User: The target is an unannotated protein from Rhodoluna.

Target sequence: MSAADLLKQLEGKGLKLAIAESLTGGMLCSELVSVAGASNVVLGSVVAYQTGLKASALGVNPQLLESNGAVDPEVAVQMAEGIRSRMSLQLLLATDRVIGVSTTGVAGPDEQDGKPVGTVFIAVAGVHGVKVWEEHFSGNRAAIRNLSVSAAIAHIGEYLAR

Starting minibinder sequence: SAFVRMVNELYDAENDEDLERVARDFKRDYERYLREGHSDREITERIEELFRRFEESEDSDEKVALLRQIASAMYRLARS

This is the structural model for those sequences.
């Protein structure tokens, strides 16, 4: 699924997209905003690259971060839920019209939080609840980050197909 | 992971019958964790309270929220 196809589907459903990034470093938002008309759908991105910013900027539970680290499926879920609720509040949007997406994982070259390089969690949150994917990508740092962007776009599309 | 499976099973639930099935699946997982020796009293008491509230609830949205909290608490239990 391309960025353009995803944005067309979101716009056709009257949905907005809020983005929480870690390992992708803004690349997910960048891929989406490269499409003309993306401003009709994309609200923006918070790049919570430092672990503590997941708590302060996105509302991820600090005890969860302390015990499990940042590369964790519940952290991904809370990042997606947090960005969805916070951008809805700040932009005065009905939360049932907002999708949240998150990326957190190990791009390498070293493992992190007890997870091997290539472990990536992606979560999508919306009115129907939250879904989370665990990925195990191969390749170098750049490949893992690019695969994470492509997978996030595909997973938002899968979420919408419900 | 077990947490991913629990969250996604809950996401796939479309009606109250599905929510009851998810609750039964989570209870089986919980019983397995207890047999494996996961016994932190604070966490197990919390999980059992959440199951009681689920059984007493007549609100589907509340049931979803309770099951989501159970999944998080069981994830914490498995790592304790």
């Amino acid at each position: 699924m391309s960025a353009a196809d995803l944005l067309k589907q979101l716009e056709g459903k009257g949905l907005k997209l809020a983005i929480a990034e870690s390992l992708t470093g803004g690349m997910l938002c960048s891929e989406l905003v490269s499409v003309a008309g993306a401003s009709n759908v994309v609200l923006g991105s918070v790049v919570a690259y430092q672990t503590g910013l997941k708590a302060s900027a996105l509302g991820v539970n600090p005890q969860l971060l302390e015990s499990n680290g940042a590369v964790d499926p519940e952290v991904a879920v809370q990042m997606a839920e947090g960005i969805r609720s916070r951008m809805s509040l700040q932009l005065l949007l009905a939360t049932d019209r907002v999708i949240g997406v998150s990326t957190t994982g190990v791009a390498g070259p070293d493992e992190q939080d007890g997870k091997p390089v290539g472990t990536v969690f992606i979560a999508v949150a919306g009115v129907h609840g939250v879904k989370v994917w665990e990925e195990h990508f191969s390749g170098n740092r750049a490949a893992i980050r690019n695969l994470s962007v492509s997978a996030a776009i595909a997973h938002i599309g899968e979420y919408l197909a419900r | 992971s077990a947490f991913v499976r629990m969250v996604n099973e809950l996401y796939d639930a479309e009606n109250d019958e599905d929510l009851e099935r998810v609750a039964r699946d989570f209870k089986r997982d919980y019983e397995r964790y207890l047999r494996e020796g996961h016994s932190d009293r604070e966490i197990t008491e919390r999980i059992e309270e959440l199951f009681r509230r689920f059984e007493e609830s007549e609100d589907s949205d509340e049931k979803v929220a309770l099951l989501r909290q159970i999944a998080s608490a069981m994830y914490r239990l498995a790592r304790s």

All structures and shifts in binding here are computed predictions, not measurements.

State whether the binder change p.Tyr11Arg/p.Ser72Asn is favourable or unfavourable for binding.

Reply: It is predicted to be unfavourable. In binder helix 1, Arg11 keeps tyrosine's packing against target residues 128 to 131, Tyr159 and Arg162, but brings a positive charge near that target arginine. In helix 4, Asn72 loses serine's hydrogen bond to target Glu74. Binder Asp12 gains a salt bridge to target Lys131, apparently without compensating. Charge repulsion is plausible, though either change could be responsible. The starting sequence remains the template, the best design so far.

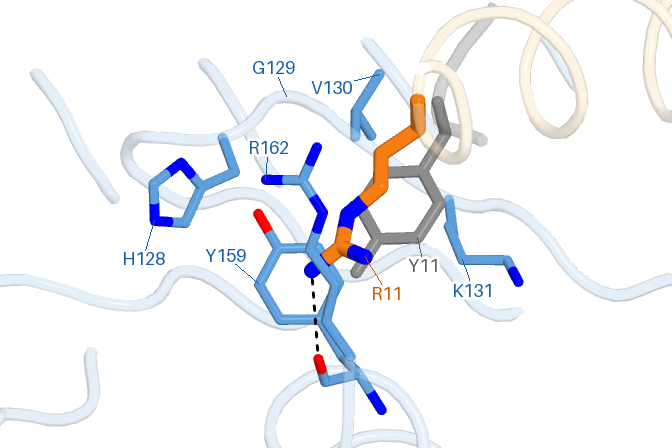
Binder change p.Tyr11Arg, with the old side chain gray, the new one orange, and target residues including Lys131, Tyr159 and Arg162 blue. Here and below, any dashes link polar atoms that lie close in one sampled model; some don't hold up in repeat predictions, and the text doesn't count them.

User: Is p.Phe3Lys predicted to improve on the template?

Reply: No, it is a large step backward. Like phenylalanine, Lys3 in helix 1 rests against target Pro73 and Glu74. It adds a salt bridge to Glu74, while binder Ser72 loses its hydrogen bond there. This patch probably suits a broad aromatic ring better than a flexible, charged chain. The template stays.

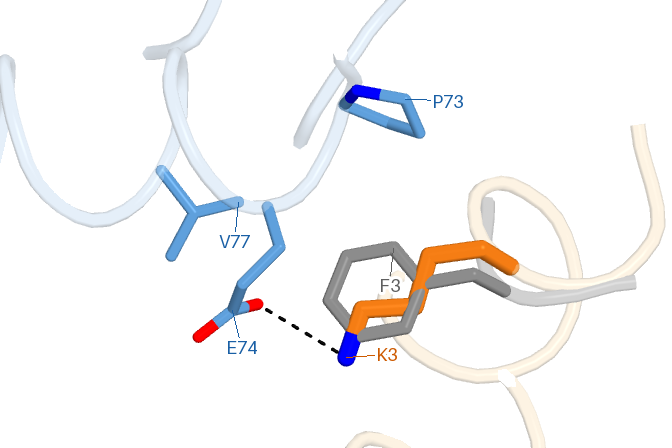
Binder change p.Phe3Lys beside target Pro73, Glu74 and Val77.

User: What happens to affinity with p.Ser72Thr/p.Arg79Lys?

Reply: Predicted affinity holds about steady. In helix 4, Thr72 only grazes target Glu74, and Lys79 still leans on target Asn68. Both lose their predecessors' hydrogen bonds to these partners, suggesting that neither bond is essential. Neither change is kept.

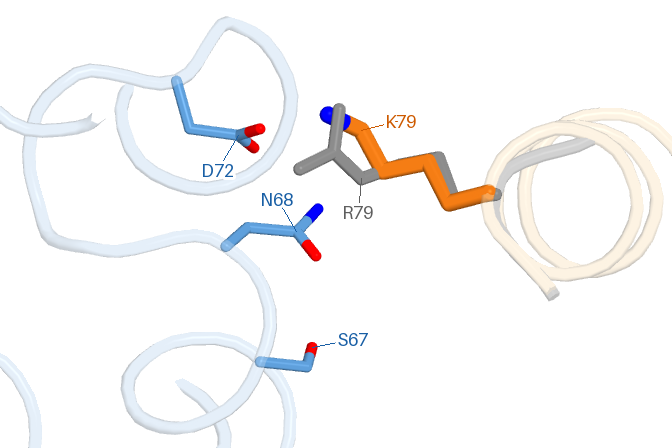
Binder change p.Arg79Lys near target Ser67, Asn68 and Asp72.

User: Tell me whether or not p.Asn8Ile/p.Tyr75Phe compromises binding.

Reply: Predicted binding is severely compromised. In the template, Asn8 in helix 1 hydrogen-bonds to the backbone of target Val132, and Tyr75 in helix 4 to target Asp72. Neither replacement side chain can make such a bond. That may explain the loss, but this design cannot be placed reliably on the target, so its contacts are unknown. Both changes are dropped.

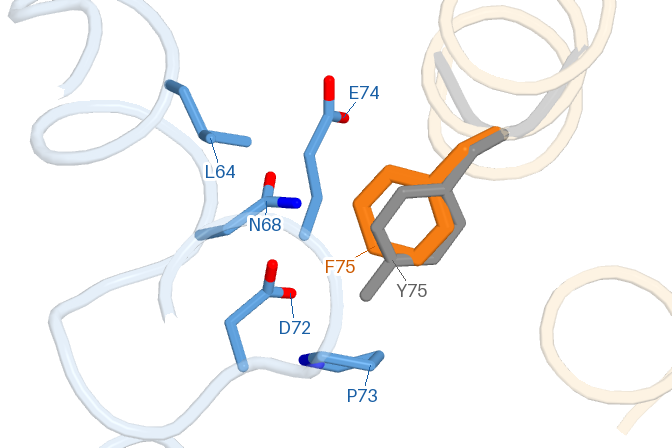
Binder change p.Tyr75Phe, laid onto the template's pose, near target Asn68, Asp72, Pro73 and Glu74.

User: Categorise p.Phe3Tyr/p.Tyr11Trp/p.Arg79Asn: affinity-enhancing, affinity-reducing or affinity-neutral.

Reply: Affinity-enhancing, as modelled. Binder Tyr3 preserves the ring contact with target Pro73 and Glu74. Binder Trp11 gives up target His128 and the hydrogen bond to Tyr159's backbone, but still lies against Gly129, Val130, Lys131, Tyr159 and Arg162. Binder Asn79 merely brushes target Asn68, losing arginine's hydrogen bond. Tryptophan's wider ring may cover its patch better, though no single change can take the credit. This design becomes the template.

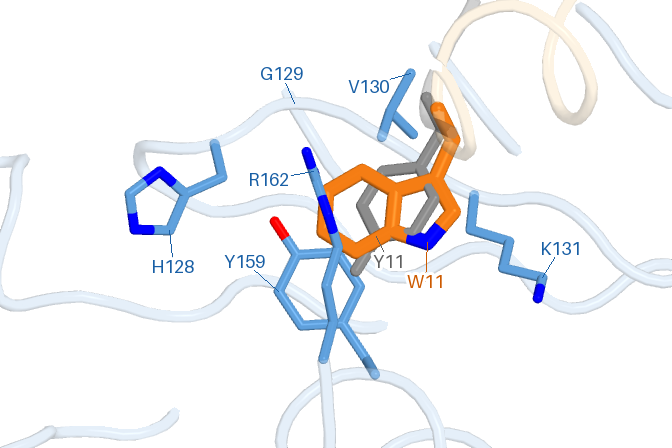
Binder change p.Tyr11Trp among target residues 128 to 131, Tyr159 and Arg162.

User: Does p.Ser72His weaken or strengthen association with the target?

Reply: It weakens the predicted association. Binder His72 presses against target Glu74 without serine's hydrogen bond, and binder Tyr3 bonds to that glutamate instead. Since the threonine design loses the same bond at no evident cost, histidine's bulk is the likelier problem. Ser72 stays.

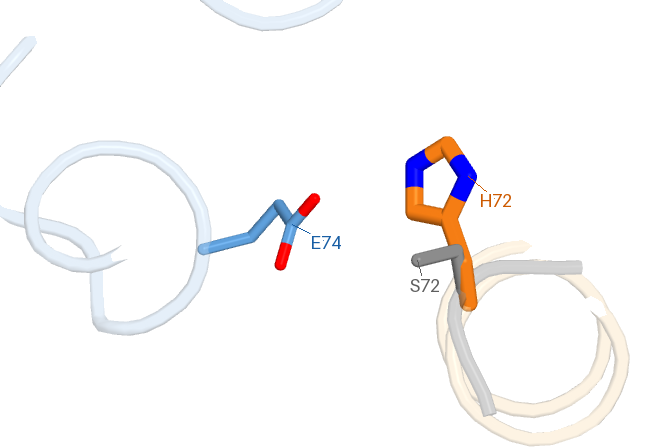
Binder change p.Ser72His next to target Glu74.

User: State whether p.Asn8Tyr/p.Arg68Trp is favourable or unfavourable for binding.

Reply: Strongly unfavourable, by prediction. The changes remove the amide that bonds to target Val132's backbone, and the helix 4 arginine that forms a salt bridge with target Glu81 and touches Val130. Bulky rings probably substitute poorly for these polar groups, but no trustworthy arrangement of the complex emerges, and the two effects cannot be separated. The template stands.

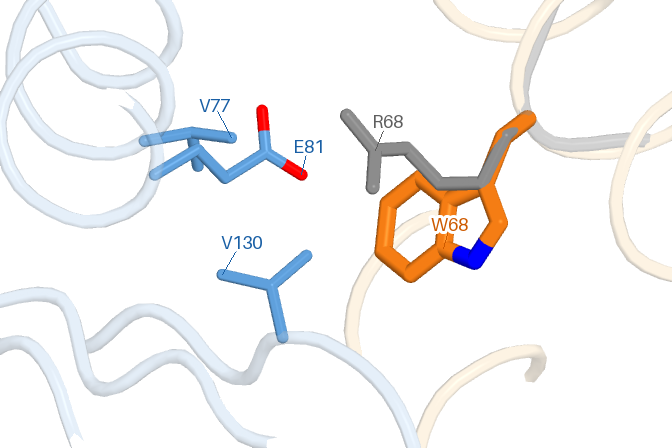
Binder change p.Arg68Trp, laid onto the template's pose, near target Val77, Glu81 and Val130.

User: Is p.Val7Ile/p.Arg68Lys predicted to improve on the template?

Reply: Yes, it is an improvement. Ile7 in helix 1 meets target Val130 and Val132, as valine does, and its extra carbon may fill this hydrophobic patch more snugly. Binder Lys68 keeps the salt bridge to target Glu81 while giving up arginine's contact with Val130. Either change could supply the gain, and both enter the template.

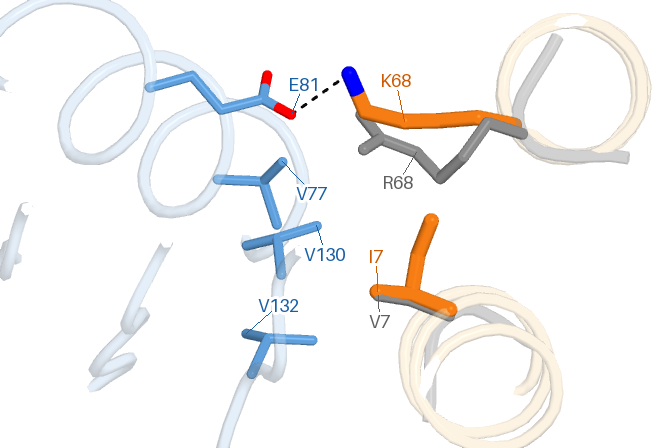
Binder changes p.Val7Ile/p.Arg68Lys with target Val77, Glu81, Val130 and Val132.

User: What happens to affinity when p.Tyr75Ile is introduced?

Reply: Computed affinity falls. Binder Tyr75 hydrogen-bonds to target Asp72 and lies across Asp72, Pro73 and Glu74, whereas isoleucine makes no lasting contact. The shorter, branched side chain has no polar group and seems to lack the reach. The change is discarded.

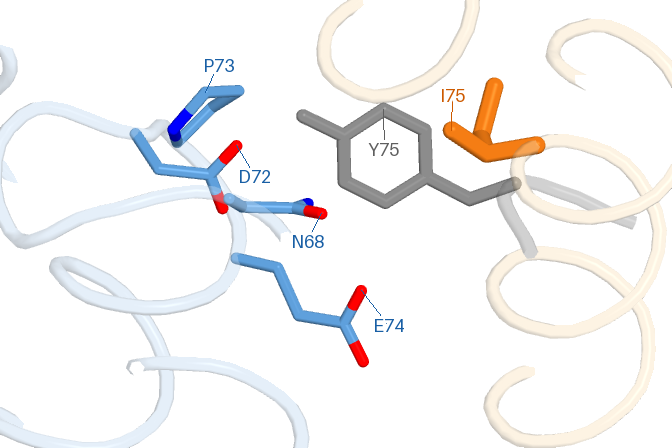
Binder change p.Tyr75Ile facing target Asn68, Asp72, Pro73 and Glu74.

User: Tell me whether or not p.Ile7Met/p.Tyr75Gly compromises binding.

Reply: Binding is expected to suffer. Binder Met7 only skims target Val130 and Val132, where isoleucine sits firmly, perhaps because a flexible chain settles there less readily. Binder Gly75, lacking a side chain, loses tyrosine's contacts altogether. Both losses may contribute, and the template is unchanged.

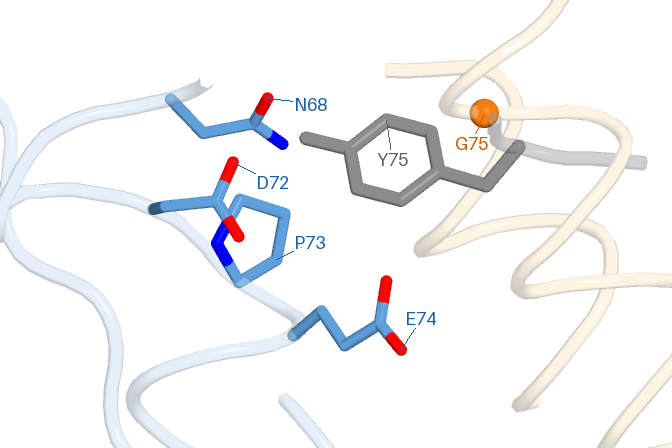
Binder change p.Tyr75Gly opposite target Asn68, Asp72, Pro73 and Glu74.

User: Categorise p.Tyr75His: affinity-enhancing, affinity-reducing or affinity-neutral.

Reply: Affinity-enhancing, in the prediction. Binder His75 retains tyrosine's packing against target Asp72, Pro73 and Glu74 and its hydrogen bond to Asp72, and adds a bond to target Asn68. A compact ring with two nitrogens appears well suited to serving both polar partners. His75 joins the template.

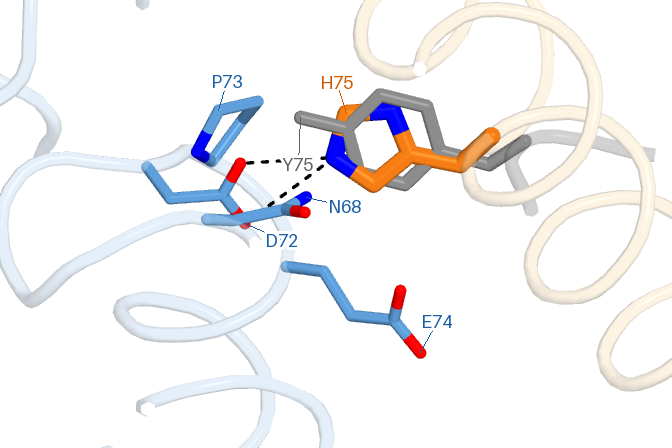
Binder change p.Tyr75His beside target Asn68, Asp72, Pro73 and Glu74.

User: Does p.Asn8Leu weaken or strengthen the association?

Reply: It greatly weakens the modelled association. Binder Asn8 nestles against target Lys131 and Val132 and bonds to Val132's backbone; with leucine, the binder's placement becomes uncertain. Leucine is similar in size but nonpolar, so the missing amide is the likely cause. That also fits the designs carrying isoleucine or tyrosine here. Asn8 stays.

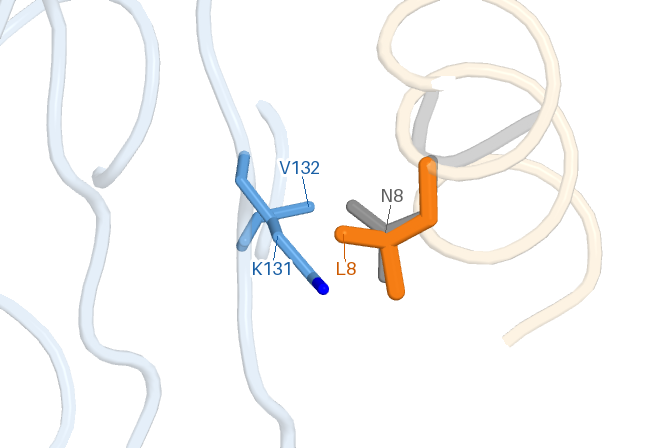
Binder change p.Asn8Leu, laid onto the template's pose, beside target Lys131 and Val132.

User: State whether p.Asp40Asn/p.Glu55Arg is favourable or unfavourable for binding.

Reply: Neither; the prediction looks neutral. Binder position 40, in a loop, and position 55, in helix 3, make no persistent target contact before or after, which probably explains why the shift in charge matters little. Neither change is adopted.

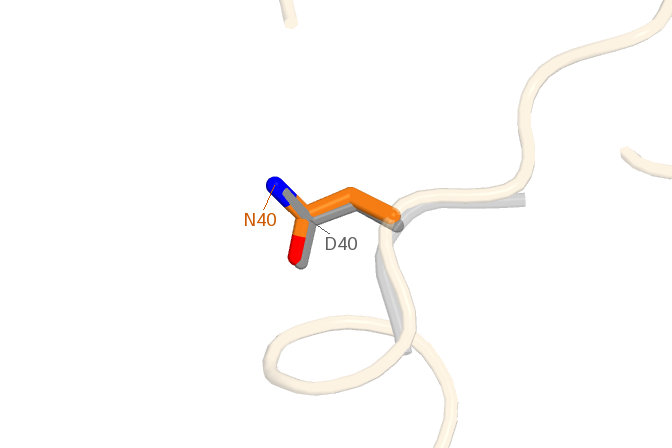
Binder change p.Asp40Asn, with no target residue close enough to draw.

User: Is p.Glu55Arg alone predicted to improve on the template?

Reply: No, it is roughly equal. Neither glutamate nor arginine engages the target from here, so the charge reversal apparently has no partner to affect. The template keeps Glu55.

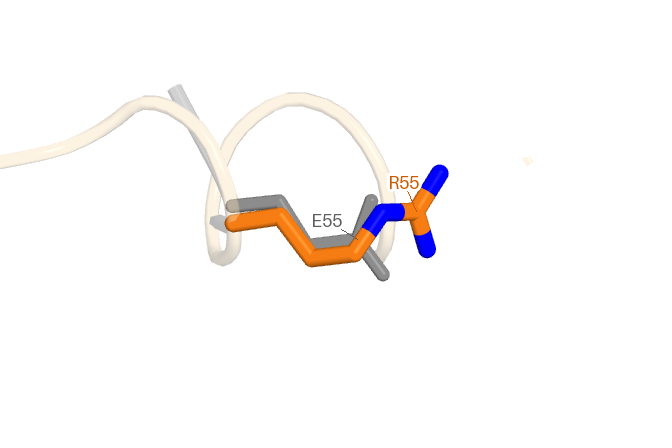
Binder change p.Glu55Arg, with no target residue within drawing range.

User: What happens to affinity with p.Glu56Ala/p.Val64Thr/p.Ala78Gln?

Reply: Expected affinity stays about level. Binder position 56 lies in helix 3, and positions 64 and 78 in helix 4. Neither the old nor the new residues hold a stable contact with the target, and the changes are not carried forward.

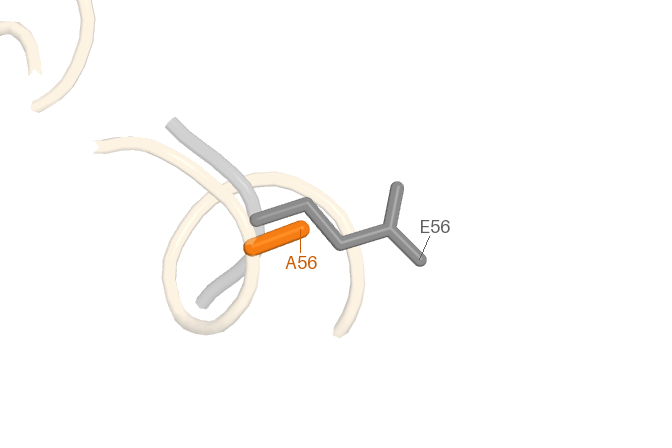
Binder change p.Glu56Ala, with no target residue near enough to show.

User: Which design is best overall?

Reply: The one carrying p.Phe3Tyr/p.Val7Ile/p.Tyr11Trp/p.Arg68Lys/p.Tyr75His/p.Arg79Asn. It is predicted to bind far better than the starting design, with a confidently modelled interface.

Its sequence: SAYVRMINELWDAENDEDLERVARDFKRDYERYLREGHSDREITERIEELFRRFEESEDSDEKVALLKQIASAMHRLANS

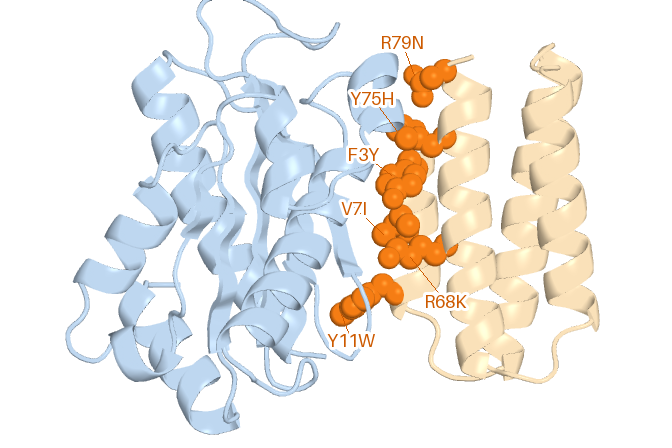
The whole final complex, with the target pale blue, the binder pale orange, and side chains that differ from the start as orange spheres.

User: What does this target want from a binder?

Reply: The predictions favour an interface carried by binder helices 1 and 4. Helix 1 does best with asparagine at 8, bonding to target Val132's backbone, and an aromatic ring at 3 against target Pro73 and Glu74. A branched hydrophobic residue at 7 suits target Val130 and Val132, and a large aromatic at 11 suits the patch around target Tyr159 and Arg162, though these two preferences rest on combined changes. Binder Val4 adds packing, and Ser1 and Ala13 add backbone hydrogen bonds, but their importance is untested.

In helix 4, the predictions favour histidine at 75, linking target Asn68 and Asp72, a positive charge at 68 facing target Glu81, and a small hydroxyl-bearing residue at 72 beside target Glu74. Binder position 79 seems tolerant, and the changes outside the interface make little difference.

The clearest things to avoid in the binder, by prediction, are losing the amide at 8, lysine at 3, a bulky residue at 72 and removing the ring at 75. Arginine at 11, methionine at 7 and tryptophan at 68 are also suspect, although each appears only alongside another change.